# Mutations in a minibinder against an SGNH hydrolase-type esterase

The target was an SGNH hydrolase-type esterase domain-containing protein from the Microgenomates group.

Target sequence: MAQILIFGASIAWGAWDTQGGWAQRLKQYVDENNIKHLGSFDFNWTYPLGIPGDSSTTLLERVEQEMDARCDEGVETVVLFEVGTNDSLMSLKDGTNATPLNVFKKNLEELILAARKYQARIVFVGLPPVDEDKMNPTPHMQGFAYTNESLKEYNNSIKQLCDEQNLNFVEVYEAFLKANFKNLLADGLHPNSRGHQKIFELAKSCLLENKLINSKE

Starting minibinder: MRERSRDEEREEGLRDLRRLTRRGSRRALRDAMHVAQMIVFVFGADVGERHPDEFDEFSDAYAAA

Predicted complex (target, then binder):
Amino acid sequence: MAQILIFGASIAWGAWDTQGGWAQRLKQYVDENNIKHLGSFDFNWTYPLGIPGDSSTTLLERVEQEMDARCDEGVETVVLFEVGTNDSLMSLKDGTNATPLNVFKKNLEELILAARKYQARIVFVGLPPVDEDKMNPTPHMQGFAYTNESLKEYNNSIKQLCDEQNLNFVEVYEAFLKANFKNLLADGLHPNSRGHQKIFELAKSCLLENKLINSKE
Amino acid sequence: MRERSRDEEREEGLRDLRRLTRRGSRRALRDAMHVAQMIVFVFGADVGERHPDEFDEFSDAYAAA
Repeated sequence: MAQILIFGASIAWGAWDTQGGWAQRLKQYVDENNIKHLGSFDFNWTYPLGIPGDSSTTLLERVEQEMDARCDEGVETVVLFEVGTNDSLMSLKDGTNATPLNVFKKNLEELILAARKYQARIVFVGLPPVDEDKMNPTPHMQGFAYTNESLKEYNNSIKQLCDEQNLNFVEVYEAFLKANFKNLLADGLHPNSRGHQKIFELAKSCLLENKLINSKE
Repeated sequence: MRERSRDEEREEGLRDLRRLTRRGSRRALRDAMHVAQMIVFVFGADVGERHPDEFDEFSDAYAAA
């Protein structure tokens, strides 16, 4: 039995999947497996905990409280983090990112420490690329852009941290590039339903391969 | 009950963006980001240029935070 907590921002929240988002698709998959094993006490509980607009800073401010509300002692804890897209937002005035890269790396380390208080097995879900024709500049914030240069850099810093700390990493960025990624985006920033399905499949495969969730027999 | 027009829905979104921007906390600016993204998604990429007071104020507040 495991408690699976999925933290992130608008993408983990499900924007803009008409079927609820990749984290909700994962919850549905886990729930279907639980139902098939009702004669067993080996259930997995899934908590989609994305908040639209989160950065690593705002996620860090809530992560322990949300884990406290949900984590039981003696139950295996799995935590997925998908954060960094909003951190990478770049000012066109001076080229600085909303969360400087060194602060972002520190925030990720603090998220890891927070999750380790619950003896969690940790997965980071990587960042998708953006359609820069639509997001450089971004229409929702005057004088700002999302760029694939910044997103790749922030994604690589997540991946490097996972390698250094022997954590699981779900490579989304490269998988989207190989799949003609603009067709996986709804508004150039948020994945559409096909993009969310792809993120779900990558995350599910990672969890199954690493024995973080029970497979259906 | 009368259905709201597209103009009324846009004005409600703009009021929410302005309110959250002026509240100014980290949490309020996070929520303002989501509202700004929703307004753009629903009403089009040029909506910020058509309503610069709200979008410029939000951008300035977010950058200062």

All structures and effects on binding described here were computed, and none was measured.

Trial 1. Mutating the binder's Arg26 to Leu, Met33 to Leu and His34 to Phe gave a large predicted loss, with no reliable bound arrangement. On the target, Arg26 had lain against Thr57 and Thr58 and formed a salt bridge with Glu61, while Met33 had met Met141, and His34 had met Trp13 and Pro52. Leucine cannot form that salt bridge, a plausible cause. The starting design remained the parent sequence.

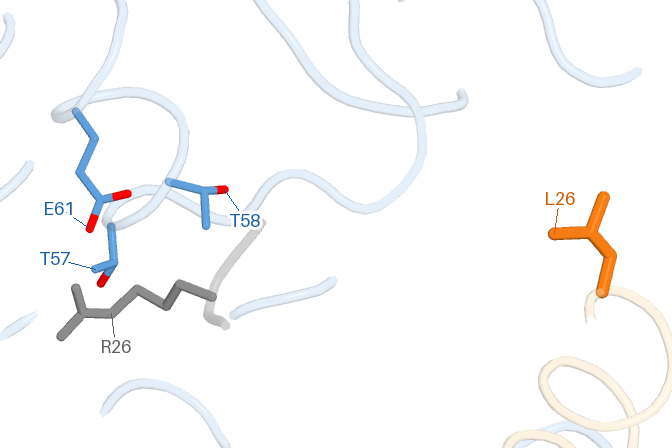
Arg26 to Leu, overlaid on the parent pose near target Thr57, Thr58 and Glu61, with the old side chain gray, the new orange and target residues blue. Here and below, any dashes link polar atoms that lie close in one sampled model; some don't hold up in repeat predictions, and the text doesn't count them.

Trial 2. Phe41 to Leu, Ser59 to Gly and Tyr62 to Leu left predicted affinity essentially unchanged. Leu41 kept the target's Trp16 but lost Asp187, and Gly59 gave up a hydrogen bond to the backbone of target Gln142. Leu62 reached target Phe144 as well as Met141, and the binder's Phe55 gained a backbone hydrogen bond with Gln142. These changes may have cancelled out, and none was kept.

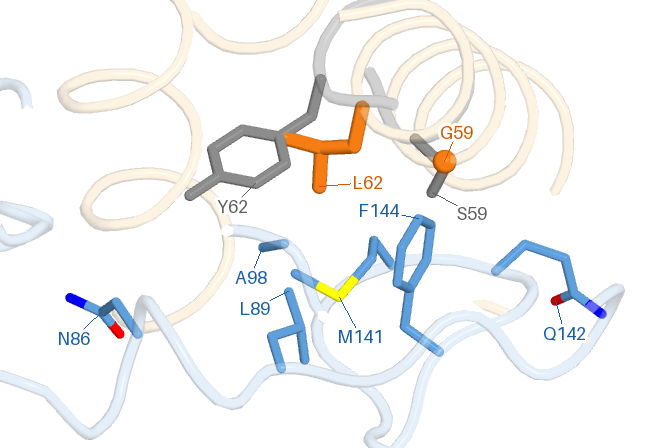
Tyr62 to Leu and Ser59 to Gly beside target Met141, Gln142 and Phe144.

Trial 3. With Arg26 to Lys and Arg30 to Glu, the model scored the binder far below the parent sequence and could not place it with confidence. Arg30, on the second helix, had rested on the target's Ile51 and Gly53 and paired with Asp54, despite the like charge of target Arg62 nearby. Glutamate would probably repel Asp54, while lysine at 26 keeps the charge but offers fewer hydrogen bonds.

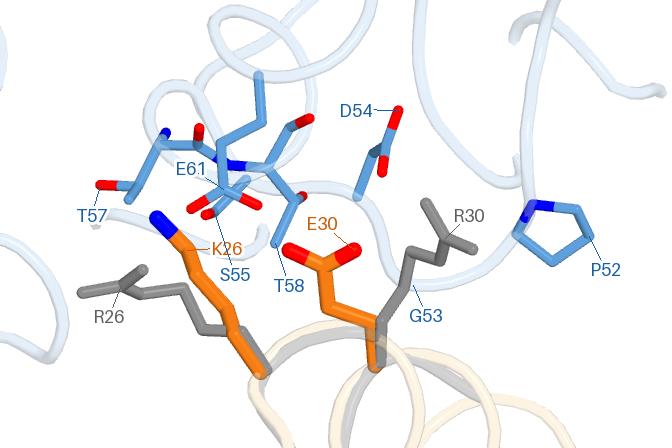
Arg30 to Glu and Arg26 to Lys, overlaid on the parent pose near target Asp54 and Glu61.

Trial 4. Met33 to Leu with Ser59 to Ala was computed to be favorable and became the parent sequence. Position 33 moved from the target's Met141 to Asn86, where compact, branched leucine may fit better. Ala59, on the third helix, still touched target Gln142 without the hydrogen bond, and the binder's Ala63 lost target Phe144. Alanine's preference for helices may have helped, but neither mutation was tested alone.

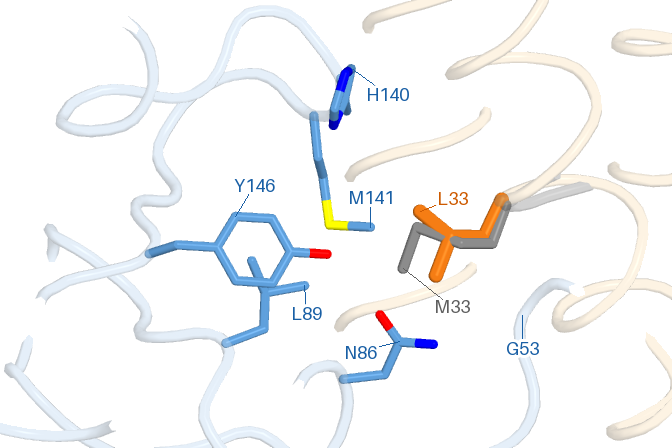
Met33 to Leu among target Asn86, Leu89 and Met141.

Trial 5. A large predicted loss followed Glu49 to Gln and Asp56 to Ile, and no dependable complex emerged. Glu49, in a loop, and Asp56, on the third helix, had only grazed the target's Gln142, so the contacts did not explain the result.

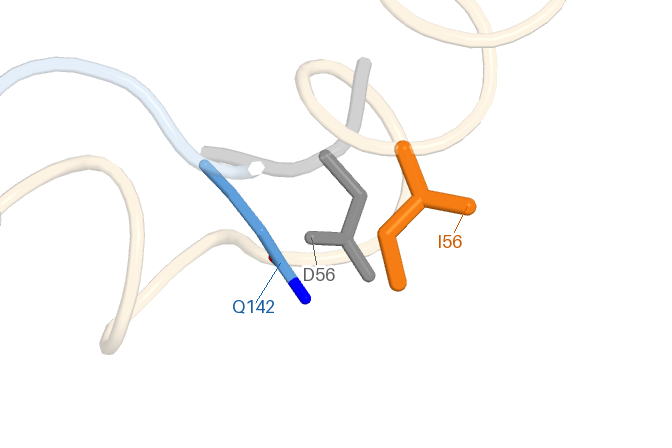
Asp56 to Ile near target Gln142.

Trial 6. Arg30 to Lys, Gln37 to Met and Phe55 to Leu were together computed to be strongly unfavorable, leaving the binding mode uncertain. Lysine may not reproduce arginine's broad contact around the target's Asp54. Methionine removed a polar amide lying against target His140 and His190, whereas Phe55 had only brushed target Pro139 and His140.

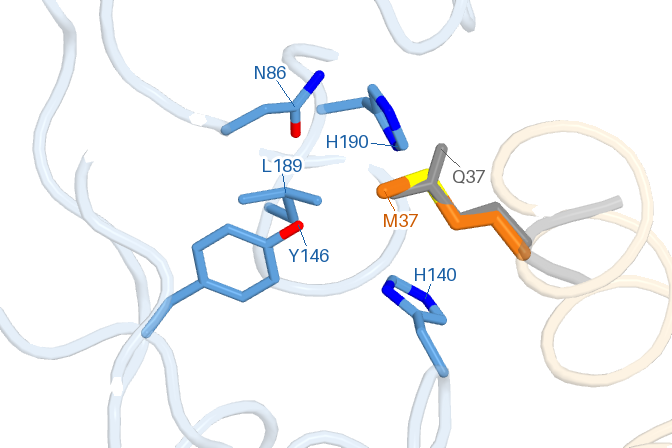
Gln37 to Met, overlaid on the parent pose near target His140 and His190.

Trial 7. Predicted affinity was much lower with Arg26 to Asp and Phe41 to Met, and the pose was unreliable. Aspartate put a negative charge where arginine had paired with the target's Glu61, the likelier cause. Methionine also replaced the ring that had lain against target Trp16 and Asp187.

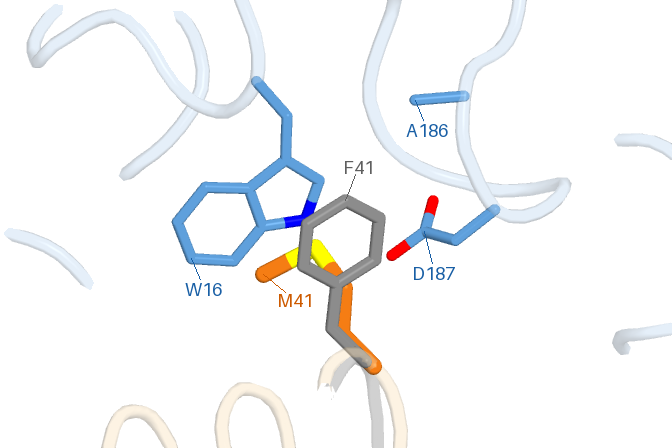
Phe41 to Met, overlaid on the parent pose near target Trp16 and Asp187.

Trial 8. The variant with Phe41 to Ile and Phe55 to Trp scored far below the parent sequence, without a credible modelled complex. Leucine at 41 had been tolerated in trial 2, so losing the ring against the target's Trp16 seemed an insufficient explanation. Isoleucine's branching near the backbone may suit the helix poorly, or tryptophan may crowd target Pro139 and His140.

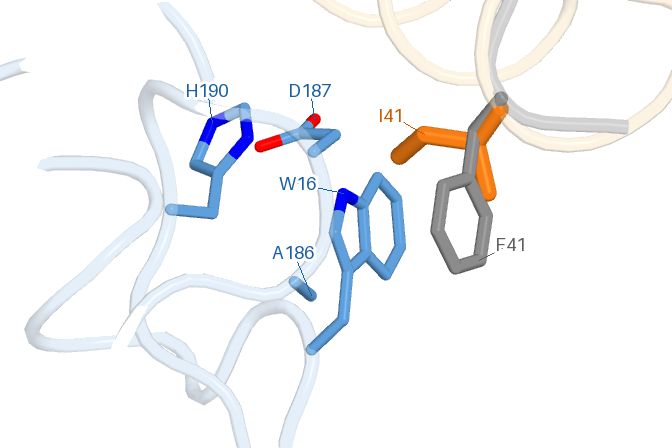
Phe41 to Ile, overlaid on the parent pose near target Trp16 and Asp187.

Trial 9. Arg30 to Glu, this time with Glu49 to Leu, produced a large predicted loss and no well-defined pose. As in trial 3, an acid replaced the partner of the target's Asp54, suggesting repulsion. Glu49 had made little contact, but trial 5 left open a role for it too.

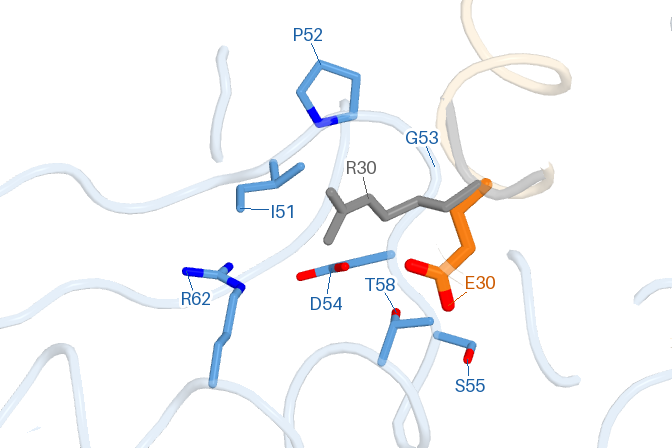
Arg30 to Glu, overlaid on the parent pose near target Asp54, Thr58 and Arg62.

Trial 10. Glu49 to Arg with Phe55 to Trp was computed to be highly unfavorable, and the binder's placement became uncertain. The original residues had only skimmed the target's loop from Pro139 to Gln142, so contacts offered little explanation. The charge reversal or the larger ring may have disturbed the binder's own fold.

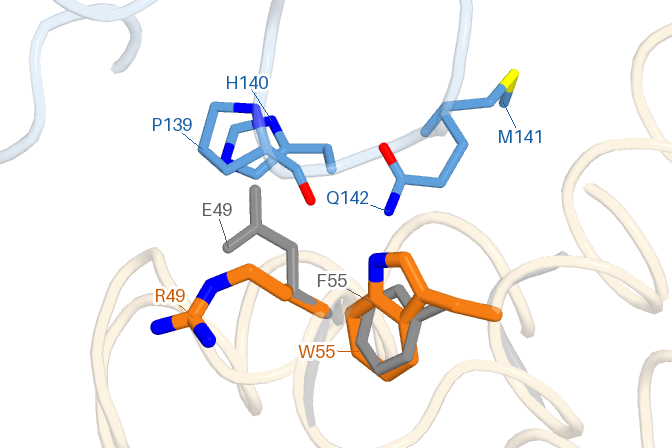
Phe55 to Trp and Glu49 to Arg, overlaid on the parent pose near target Pro139, His140 and Gln142.

Trial 11. After Arg26 to Trp and Phe55 to Val, predicted affinity was far lower and no convincing complex formed. Tryptophan offers ample surface for the target's Thr57 and Thr58 but no charge for Glu61. Valine, small and poorly suited to helices, may also have loosened the third helix.

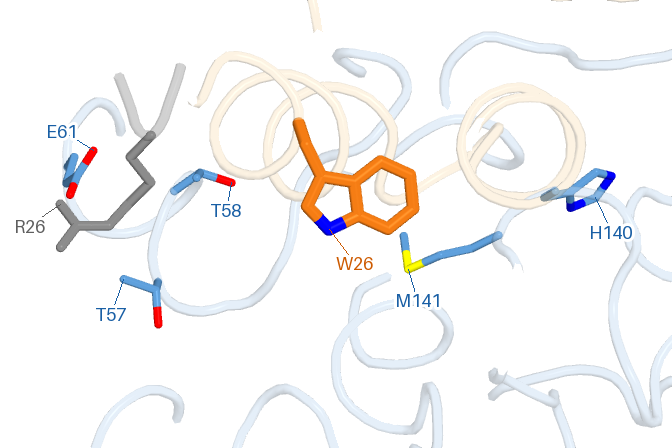
Arg26 to Trp, overlaid on the parent pose near target Thr57, Thr58 and Glu61.

Trial 12. His34 to Phe and Tyr62 to Trp brought a predicted gain, and both entered the parent sequence. Phe34 kept the target's Trp13 and Pro52 and added Ser10, Ala15 and Trp16, while Trp62 added target Phe144 to Leu89 and Met141. Both rings plausibly covered these largely nonpolar patches more fully. The binder's Gln37 gained a hydrogen bond to target His140, although Leu33 and Ala45 lost contacts. With Leu33 and Phe34 now accepted, Arg26 to Leu became the main suspect in trial 1.

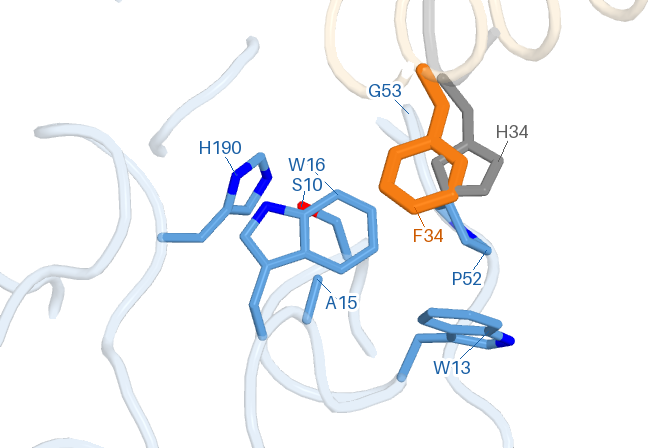
His34 to Phe among target Ser10, Trp13, Ala15, Trp16 and Pro52.

Trial 13. Arg30 to Ile and Trp62 to Ile scored far below the new parent sequence, with no trustworthy modelled pose. Isoleucine could neither pair with the target's Asp54 nor match tryptophan's reach across target Leu89, Met141 and Phe144. Since leucine at 62 had been tolerated in trial 2, the lost salt bridge seemed the stronger explanation.

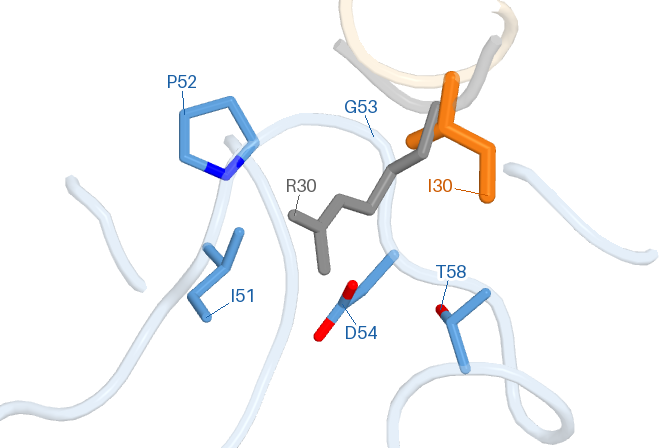
Arg30 to Ile beside target Ile51, Gly53 and Asp54.

Trial 14. Predicted affinity was higher with Thr21 to Ala, Met38 to Arg and Ile39 to Leu, and all three were carried forward. Arg38 lay against the target's Trp16, as methionine had, and the binder's Ala36 gained contact with target His140. Positions 21 and 39 made no lasting target contact. Arginine can stack on tryptophan, and alanine and leucine favor helices, but the source of the gain remained unresolved.

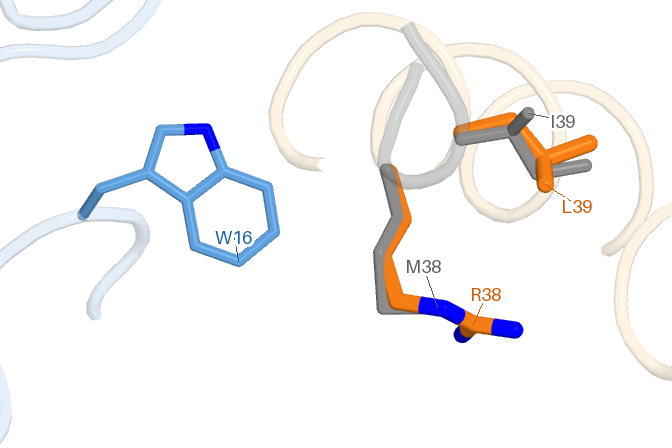
Met38 to Arg and Ile39 to Leu, with target Trp16.

Trial 15. Ala45 to Tyr and Phe58 to Tyr led to a large predicted loss and an unresolved binding mode. Ala45, in the binder's loop, had sat against the target's Pro139, where a bulky ring may not fit. At 58, the added hydroxyl may have been buried without a partner beside target Met141.

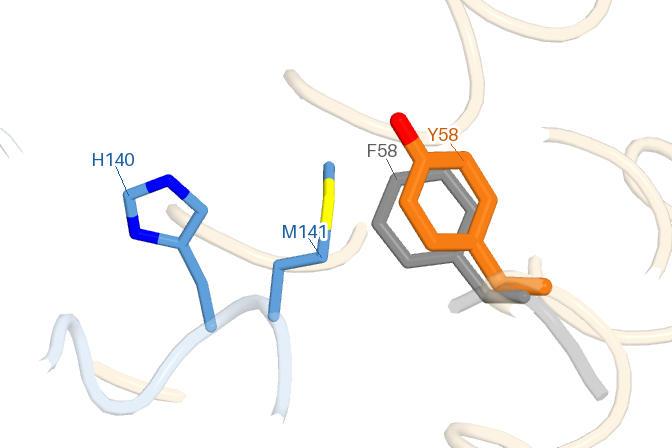
Phe58 to Tyr, overlaid on the parent pose near target His140 and Met141.

Trial 16. The combination of Ala36 to Ser, Phe41 to Lys and Phe55 to Leu was computed to be very unfavorable, with no confident placement. Ala36 and Phe55 had both touched the target's His140, and Phe41 its Trp16. Two polar substitutions and a smaller residue at 55 probably weakened this packing.

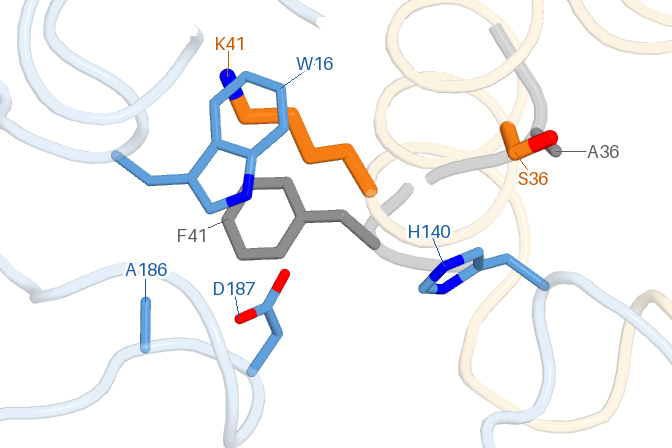
Phe41 to Lys and Ala36 to Ser, overlaid on the parent pose near target Trp16 and His140.

The best design came from trial 14 and combined the mutations of trials 4, 12 and 14. Its predicted affinity was far higher than that of the start, and its interface was modelled with confidence.

Final sequence: MRERSRDEEREEGLRDLRRLARRGSRRALRDALFVAQRLVFVFGADVGERHPDEFDEFADAWAAA

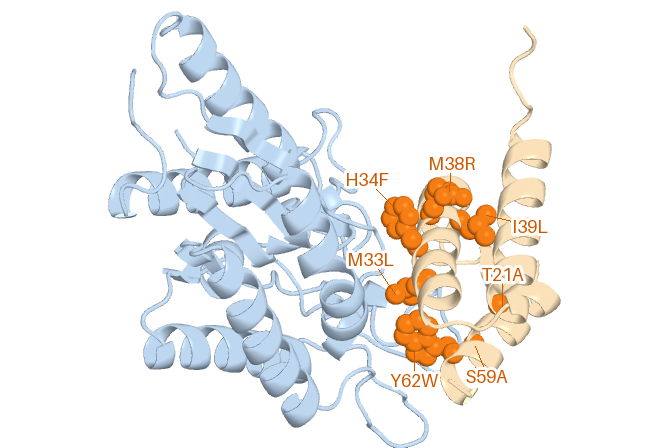
The final complex, with the target pale blue, the binder pale orange and side chains differing from the start as orange spheres.

The predictions favored arginines at binder positions 26 and 30, paired with the target's Glu61 and Asp54. They also favored Phe34 against the target's Trp13, Trp16 and Pro52, and Trp62 across its Leu89, Met141 and Phe144. Between these, the binder's Leu33 met Asn86, and its polar Gln37 hydrogen-bonded to His140 and Tyr146. Binder Arg38 and a hydrophobic residue at 41, phenylalanine or possibly leucine, covered Trp16. Small Ala36 and Ala45, with Val40, Phe55 and Phe58, lined the target's loop from Pro139 to Met141.

The predictions argued against replacing either salt-bridging arginine, even with lysine, and against altering binder Glu49 or Phe55. Bulk at 45, a hydroxyl at 36 or 58 and a charge at 41 also appeared only in unfavorable variants. Because every trial combined mutations, each single-position preference remained an inference.